Side-chain changes in a minibinder modelled against SarS

The binder covered a largely helical surface of SarS, a putative helix-turn-helix transcriptional regulator from Staphylococcus aureus. Aromatic and aliphatic side chains made up much of this surface, with histidines and lysines in and around it. All structures and binding effects described here were computed, and none was measured.

Target sequence: MFDQIIKQFNLADQSESQMIPKDSKEFLNLMMYTMYFKNIIKKHLTLSFVEFTILAIITSQNKNIVLLKDLIETIHHKYPQTVRALNNLKKQGYLIKERSTEDERKILIHMNDAQQDHAEQLLAQVNQLLADKNHLHLVFE

Starting binder sequence: QDLALELVRQTLRMKRGFRENPQYQRQALELKREYPGNPRVVSLADEFIRMFANDDDDDDDEEESQ

Predicted structure:
């Protein structure tokens, strides 16, 4: 289960996806929904999209330790911006970032029980907001 | 059942698509040509290209807004 969840996020590296738009109308719908999603996060959680992405991935690991190198590979985002976002989450108390006592070259990312519970509540809030179809609007109208 | 996680995955695929597949940017530009009289479509396409092609999408903050 743990490895499969991480692989599901890494499957964004695969080129085979039904997310590739076939025409401009399908592409427009995808753009609108993506921007709606980002707006929900920015407006209601006061988090950048990269910060929320990190939070969602770490939360999905259910308090298991995540190596920084694996997070970087999963997000596939500019490295300095990813580290900055991770540090901002640490400063805000969302997660723990520390060096391994066994190998100081490894950086470990995880959550304690309270952090996990809090992050799950934020994800549930986002899920609730996304389920509210009154916020889905079509530019074509 | 985790809609937010699914959308995170979809957004990451979209971002990679813009970076690695010129078809994504071409389709966004074509969308502007298809709806030239619809400023909402044009503005959306421009912002989407800027956000995902530059890989710096979350620095669009409220600094210059009211």
């Amino acid at each position: 289960m743990f490895d499969q969840i991480i692989k599901q996020f890494n499957l964004a590296d695969q080129s085979e996806s039904q997310m590739i738009p076939k025409d401009s109308k399908e592409f427009l719908n995808l753009m609108m929904y993506t921007m709606y999603f980002k707006n929900i996060i920015k407006k209601h959680l006061t988090l950048s999209f990269v910060e929320f992405t990190i939070l969602a991935i770490i939360t999905s690991q259910n308090k298991n330790i995540v190596l920084l190198k694996d997070l970087i590979e999963t997000i596939h985002h500019k490295y300095p911006q990813t580290v900055r976002a991770l540090n901002n989450l640490k400063k805000q108390g969302y997660l723990i970032k520390e060096r391994s006592t066994e190998d100081e070259r490894k950086i470990l990312i995880h959550m304690n029980d309270a952090q996990q519970d809090h992050a799950e509540q934020l994800l549930a809030q986002v899920n609730q907001l996304l389920a509210d179809k009154n916020h889905l609007h079509l530019v074509f109208e | 059942q985790d809609l937010a996680l699914e959308l995170v995955r979809q957004t990451l695929r979209m971002k990679r698509g813009f970076r690695e597949n010129p078809q994504y940017q071409r389709q966004a530009l074509e969308l502007k040509r298809e709806y030239p009289g619809n400023p909402r479509v044009v503005s959306l396409a421009d912002e989407f290209i800027r956000m995902f092609a530059n890989d710096d999408d979350d620095d669009d903050d409220e600094e210059e807004s009211q």

The 66-residue binder had three helices and an acidic tail. Helix 1 ran across target Phe9, Phe37 and Phe52 toward His76 and His77, helix 2 lay against target Phe27, and helix 3 covered target Met31, Met32 and Met35. Each design was built from and compared with the template, the best design up to that point. Changes always refer to binder residues.

Design 1 carried Ala28→Thr/Leu44→Phe/Asp58→Tyr. In the template, Ala28 rested on target Phe27, Leu44 lay among the three target methionines, and Asp58 formed a salt bridge with target Lys38. Computed binding was essentially unchanged. Thr28 only grazed the target, Phe44 kept target Met32 and Met35, and Tyr58 found no lasting partner, suggesting that the salt bridge was dispensable.

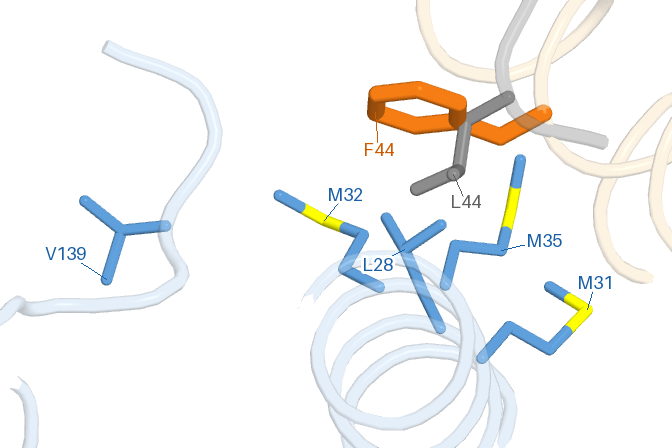
Leu44→Phe beside target Met31, Met32 and Met35, with the old side chain gray, the new one orange and target residues blue. Each close-up shows one of several predicted models, with close polar atoms joined by dashes; the discussion ignores those that don't recur across predictions.

Design 2 combined Leu5→Glu/Phe48→Trp. Leu5 in helix 1 had touched target Phe9, Ala56 and Ser60, and Phe48 in helix 3 had covered target Met31, Thr34 and Met35. The pair was predicted to destabilize the complex, and no reliable binding geometry emerged. A charge on a mostly nonpolar patch or an oversized ring could each have been responsible.

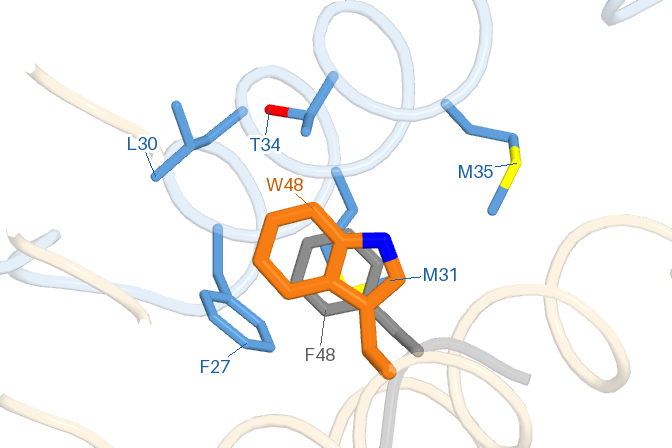
Phe48→Trp with target Phe27, Met31, Thr34 and Met35.

Design 3, Leu5→Met/Arg9→Met, replaced two helix 1 residues that both contacted target Phe9. It was level with the template by the score. Met5 retained only target Ala56, and Met9 had no persistent contact, so neither original contact with Phe9 appeared essential.

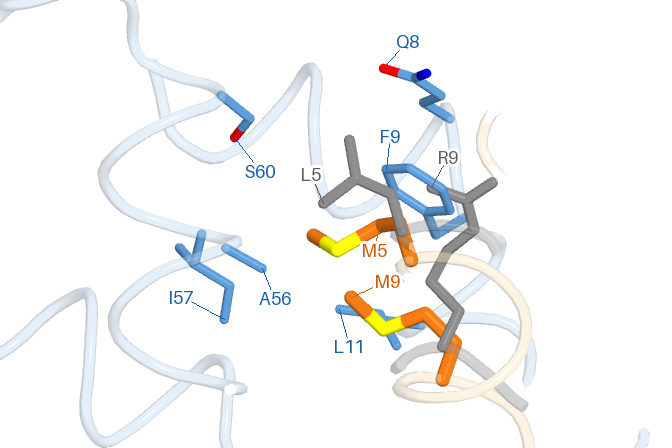
Leu5→Met/Arg9→Met near target Phe9, Ala56 and Ser60.

Design 4 introduced Ala4→Lys/Gln27→Lys/Leu31→Ile. Ala4 had sat against target Phe52 and Val126, its backbone hydrogen-bonded to target Asn127. In helix 2, Gln27 had met target Phe27 and the Pro21 backbone, and Leu31 had touched target Ser24 and Leu28. Predicted stability hardly moved. The binder shifted, bringing Lys4 to target Leu123 and Lys27 to the target Lys22 backbone, while Ile31 added target Met31. Losses along helix 1 may have offset these gains.

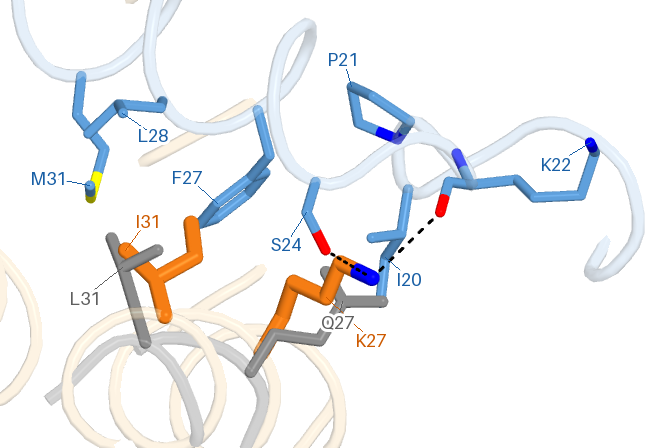
Gln27→Lys/Leu31→Ile with target Ile20, Lys22, Ser24, Phe27, Leu28 and Met31.

Design 5, Gln10→His/Leu44→Ile, altered a helix 1 contact with target Met19 and the leucine among the target methionines. Computed binding went down, and the binder could not be placed with confidence. Isoleucine branches close to the backbone and may have fitted where leucine and phenylalanine had been accommodated less readily than they did, but His10 was an equally possible cause.

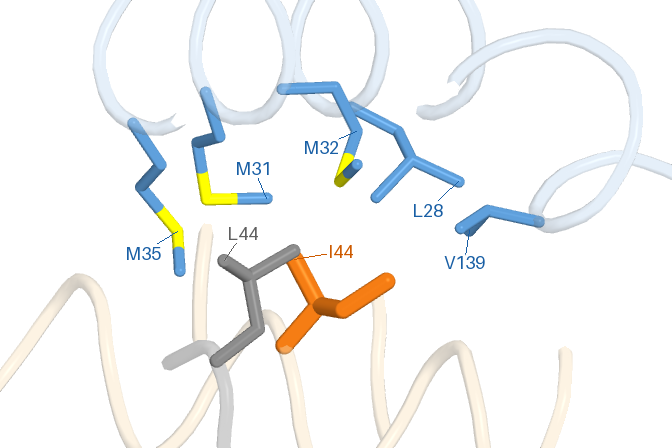
Leu44→Ile among target Leu28, Met31, Met32 and Met35.

Design 6 contained Arg19→Ser/Glu47→Asp/Asp58→Glu. The original residues had, respectively, hydrogen-bonded to the target His76 backbone, leaned on target Met35 and paired with target Lys38. The design was neither superior nor inferior by the score. Ser19 still bonded to His76, while the shorter Asp47 scarcely reached Met35 and Glu58 only brushed target Gln81. These polar positions seemed permissive.

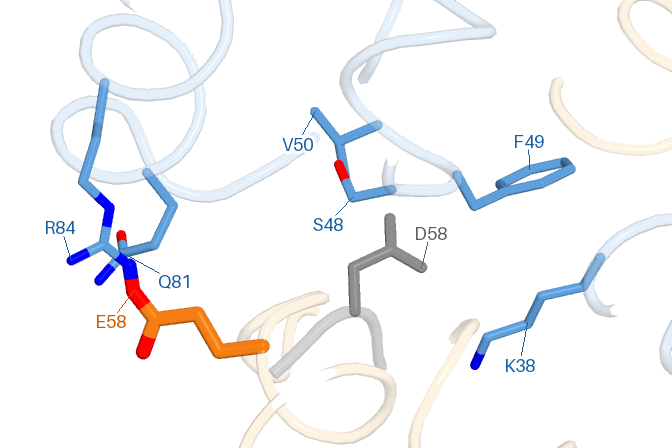
Asp58→Glu near target Lys38, Gln81 and Arg84.

Design 7 paired Arg19→Ser/Asp58→Tyr, at the same contacts with target His76 and Lys38. Computed binding stayed about where it was. Ser19 again bonded to His76, and Tyr58 settled on target Gln81, further evidence that the Lys38 salt bridge could be replaced.

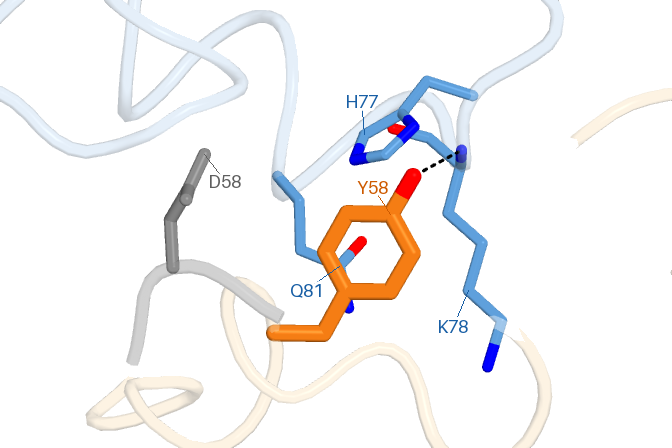
Asp58→Tyr near target His77, Lys78 and Gln81, with the old binder overlaid on the new pose.

Design 8 comprised Leu12→Thr/Arg16→Lys/Leu31→Trp. Leu12 in helix 1 had contacted target Thr53 and Ile75, Arg16 had lacked a regular partner, and Leu31 had faced target Ser24 and Leu28. The result was inferior by the score, with no dependable model of the complex. Lost nonpolar packing at position 12 or crowding at position 31 was plausible, although the changes were not separated.

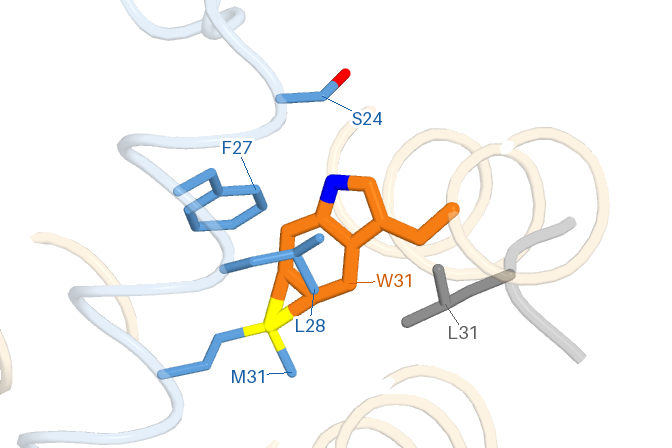
Leu31→Trp with target Ser24, Phe27, Leu28 and Met31.

Design 9 made two helix 1 changes, Leu7→Met/Lys15→Arg. Leu7 had lain against target Tyr33, Phe37 and Leu130, and Lys15 against target His77. Together they were predicted to stabilize the complex, and this design became the template. Met7 kept both aromatic partners, Arg15 hydrogen-bonded to His77, and binder Met14 and Arg16 gained target Met31 and Leu11, respectively. The new hydrogen bond or the pliable fit of methionine against the rings may have helped.

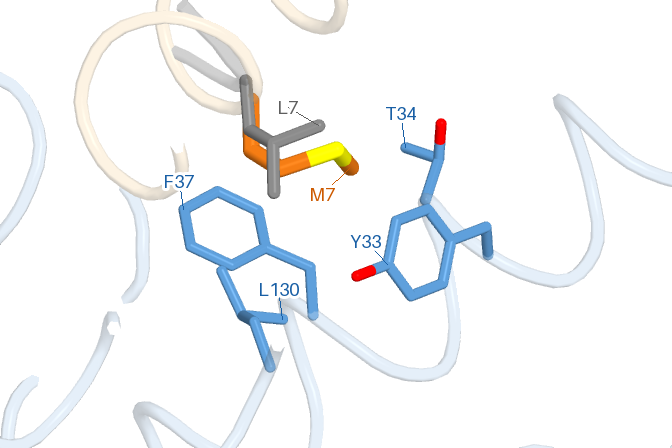
Leu7→Met beside target Tyr33, Phe37 and Leu130.

Design 10 tested Arg13→Met/Glu20→Lys/Tyr24→Ile. Arg13 had contacted target Leu11 and Met19, Glu20 had skimmed target His76, and Tyr24 in helix 2 had covered target Ile20 and Phe27. Computed binding fell. Met13 added target Gln14, but Lys20 had no stable partner, Ile24 kept only Phe27, and binder Met14 lost target Phe27 and Met31. Thinner packing around Phe27 was one possible cause, as was the altered charge.

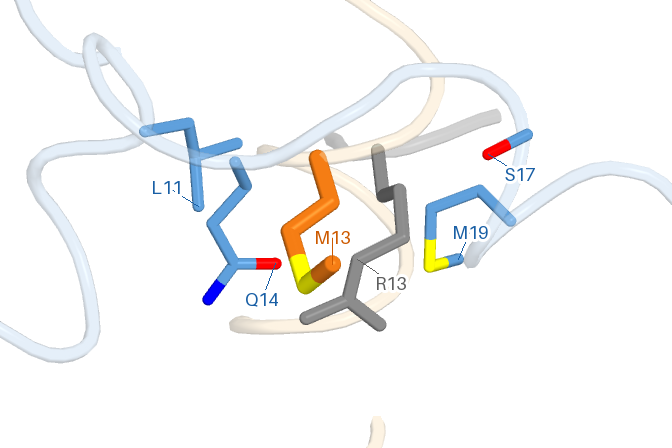
Arg13→Met with target Leu11, Gln14 and Met19.

Design 11 enlarged three side chains through Ala4→Trp/Val8→Ile/Leu44→Phe. Ala4 had adjoined target Val126 and Asn127, Val8 had met target Phe9, Phe37 and Phe52, and Leu44 had touched target Met31 and Met32. No clear change in stability was predicted. Trp4 reached target Phe52, Ala56 and Leu123, and Ile8 added target Phe49 and Thr53. However, Phe44 kept only Met32 and binder Leu12 lost target Thr53 and Ile75, so the added bulk apparently just redistributed the packing.

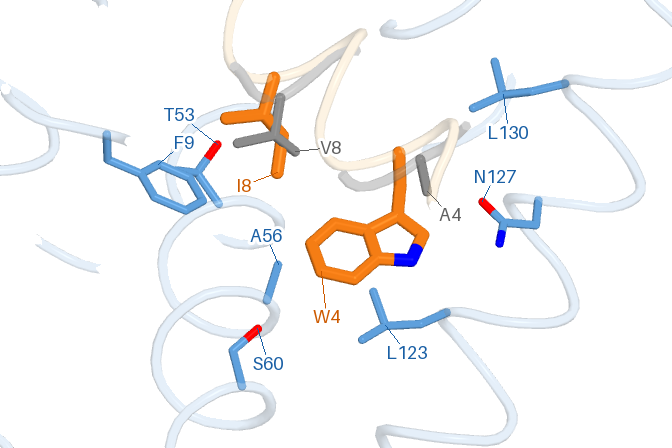
Ala4→Trp/Val8→Ile near target Phe9, Thr53, Ala56, Leu123 and Asn127.

Design 12 carried Leu5→Gln/Glu47→Asp/Met51→Tyr. Leu5 had touched target Phe9 and Ala56, and both helix 3 residues had rested on target Met35. By the score, it roughly matched the template. Gln5 hydrogen-bonded to the Ala56 backbone, Asp47 largely withdrew from Met35, and Tyr51 lay on target Lys38 and Phe49. Position 5 thus appeared to accept a neutral polar side chain.

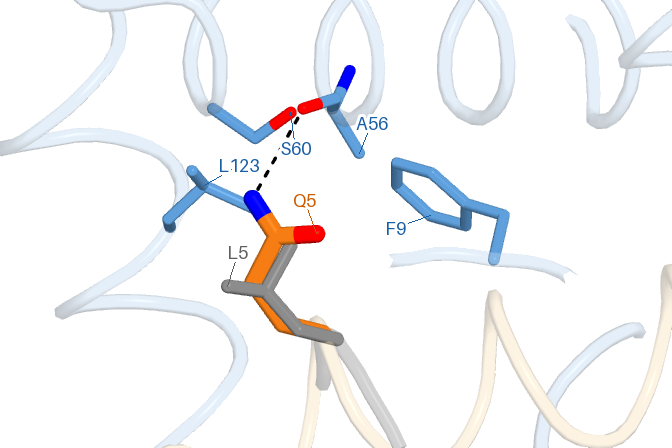
Leu5→Gln with target Phe9, Ala56 and Ser60.

Design 13 combined Gln27→Trp/Met51→Asp/Asp55→Arg. Gln27 had contacted target Phe27, Met51 had contacted target Met35, and Asp55 in the tail had hydrogen-bonded to target His77 and the Lys78 backbone. Computed binding showed little change. Trp27 spread over target Pro21 to Ser24 as well as Phe27, and Asp51 formed a salt bridge with target Lys38. These gains were perhaps cancelled because Arg55 engaged nothing consistently and binder Leu31 lost target Phe27 and Met31.

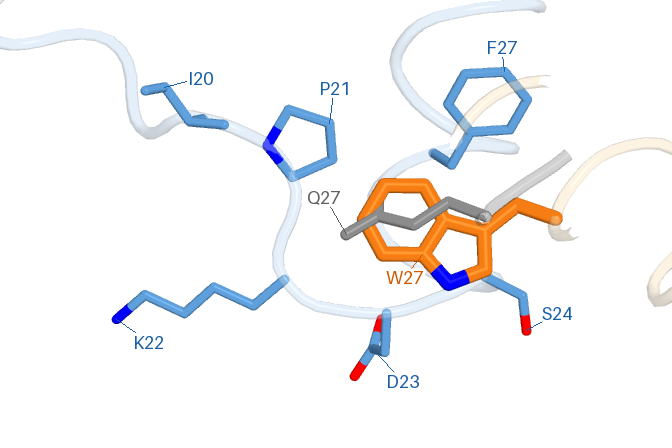
Gln27→Trp along target Pro21, Lys22, Asp23, Ser24 and Phe27.

Design 14 introduced Met14→Ile/Leu31→Val. Both original residues had touched target Phe27 and Met31, and Leu31 had also reached target Ser24 and Leu28. Computed binding went up sharply, and the design was adopted as the template. Ile14 turned to target Leu30 and Thr34, Val31 kept all the leucine's partners, and binder Arg15 gained packing against target His76 and His77. Compact branched side chains may have let the helices seat better, but the contacts did not explain so large an effect or show which change produced it.

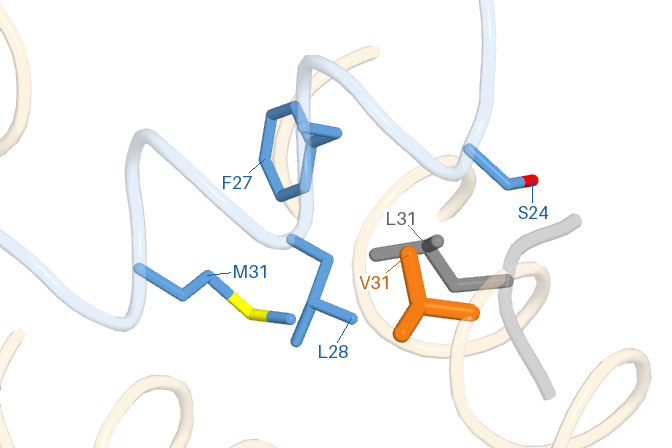
Leu31→Val with target Ser24, Phe27, Leu28 and Met31.

Design 15 contained Gly17→Ala/Asp55→Gly/Ser65→Phe. Gly17 in helix 1 and Ser65 in the tail had no sustained target contact, while Asp55 had lain against target Lys78 and bonded to it through the backbone. The design was superior by the score and became the template. Ala17 and Phe65 remained unengaged, and Gly55 only skirted target His77 and Lys78, although binder Leu5 and Ala28 regained target Ser60 and Phe27, respectively. The benefit was probably indirect, perhaps because alanine favors a helix more than glycine does.

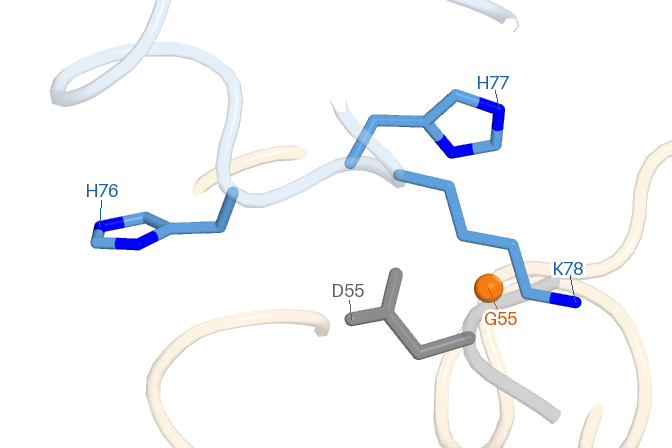
Asp55→Gly near target His76, His77 and Lys78.

Design 16 applied Glu6→Gly/Thr11→Met/Arg19→Glu to helix 1. Glu6 had no fixed partner, Thr11 had sat against target Phe37 and Phe49, and Arg19 had only glanced off target His76. The changes were predicted to destabilize the complex. Gly6 stayed free of the target, Met11 added target Thr34, and Glu19 hydrogen-bonded to His76, but binder Arg16 lost its bond to the target Leu11 backbone. That loss, or a glycine loosening the helix, may have outweighed the new contacts.

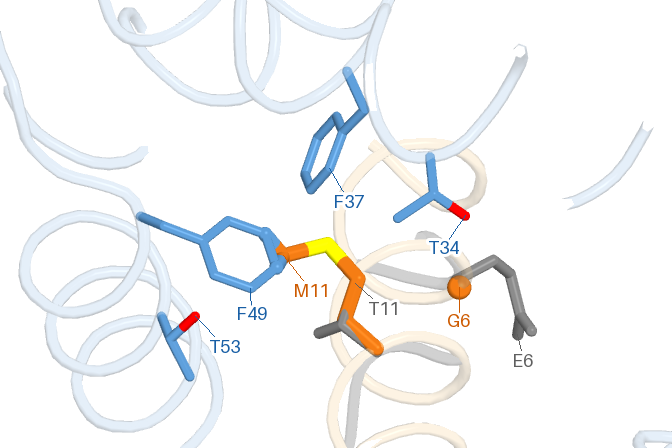
Thr11→Met/Glu6→Gly with target Thr34, Phe37, Phe49 and Thr53.

Design 15 was the best overall, with a confidently modelled interface and computed binding far above that of the starting binder. It carried Leu7→Met/Met14→Ile/Lys15→Arg/Gly17→Ala/Leu31→Val/Asp55→Gly/Ser65→Phe.

Final binder sequence: QDLALEMVRQTLRIRRAFRENPQYQRQALEVKREYPGNPRVVSLADEFIRMFANGDDDDDDEEEFQ

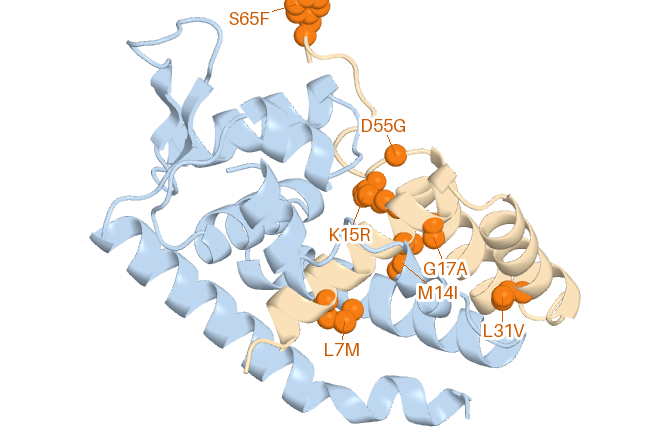
The final complex, with the target pale blue, the binder pale orange and side chains that differ from the start as orange spheres.

Overall, the predictions favored moderately sized nonpolar side chains along helix 1: Met7 and Val8 against the aromatic residues around target Phe37, Leu12 against target Ile75, and Ile14 against target Leu30. They also favored a hydrogen-bonding Arg15 at target His77, and a compact Val31 and aromatic Tyr24 around target Phe27. On helix 3, Leu44 and Phe48 covered the target methionines. Binder positions 27, 47, 51 and 58 tolerated varied side chains, and neither extra bulk nor a new salt bridge ensured a predicted gain.

The predictions disfavored designs with tryptophan at binder position 31 or 48, glutamate at 5, threonine at 12, isoleucine at 24 or 44, or glycine at 6 within helix 1. Because every change was made alongside others, these preferences applied to combinations and remained tentative for any single residue.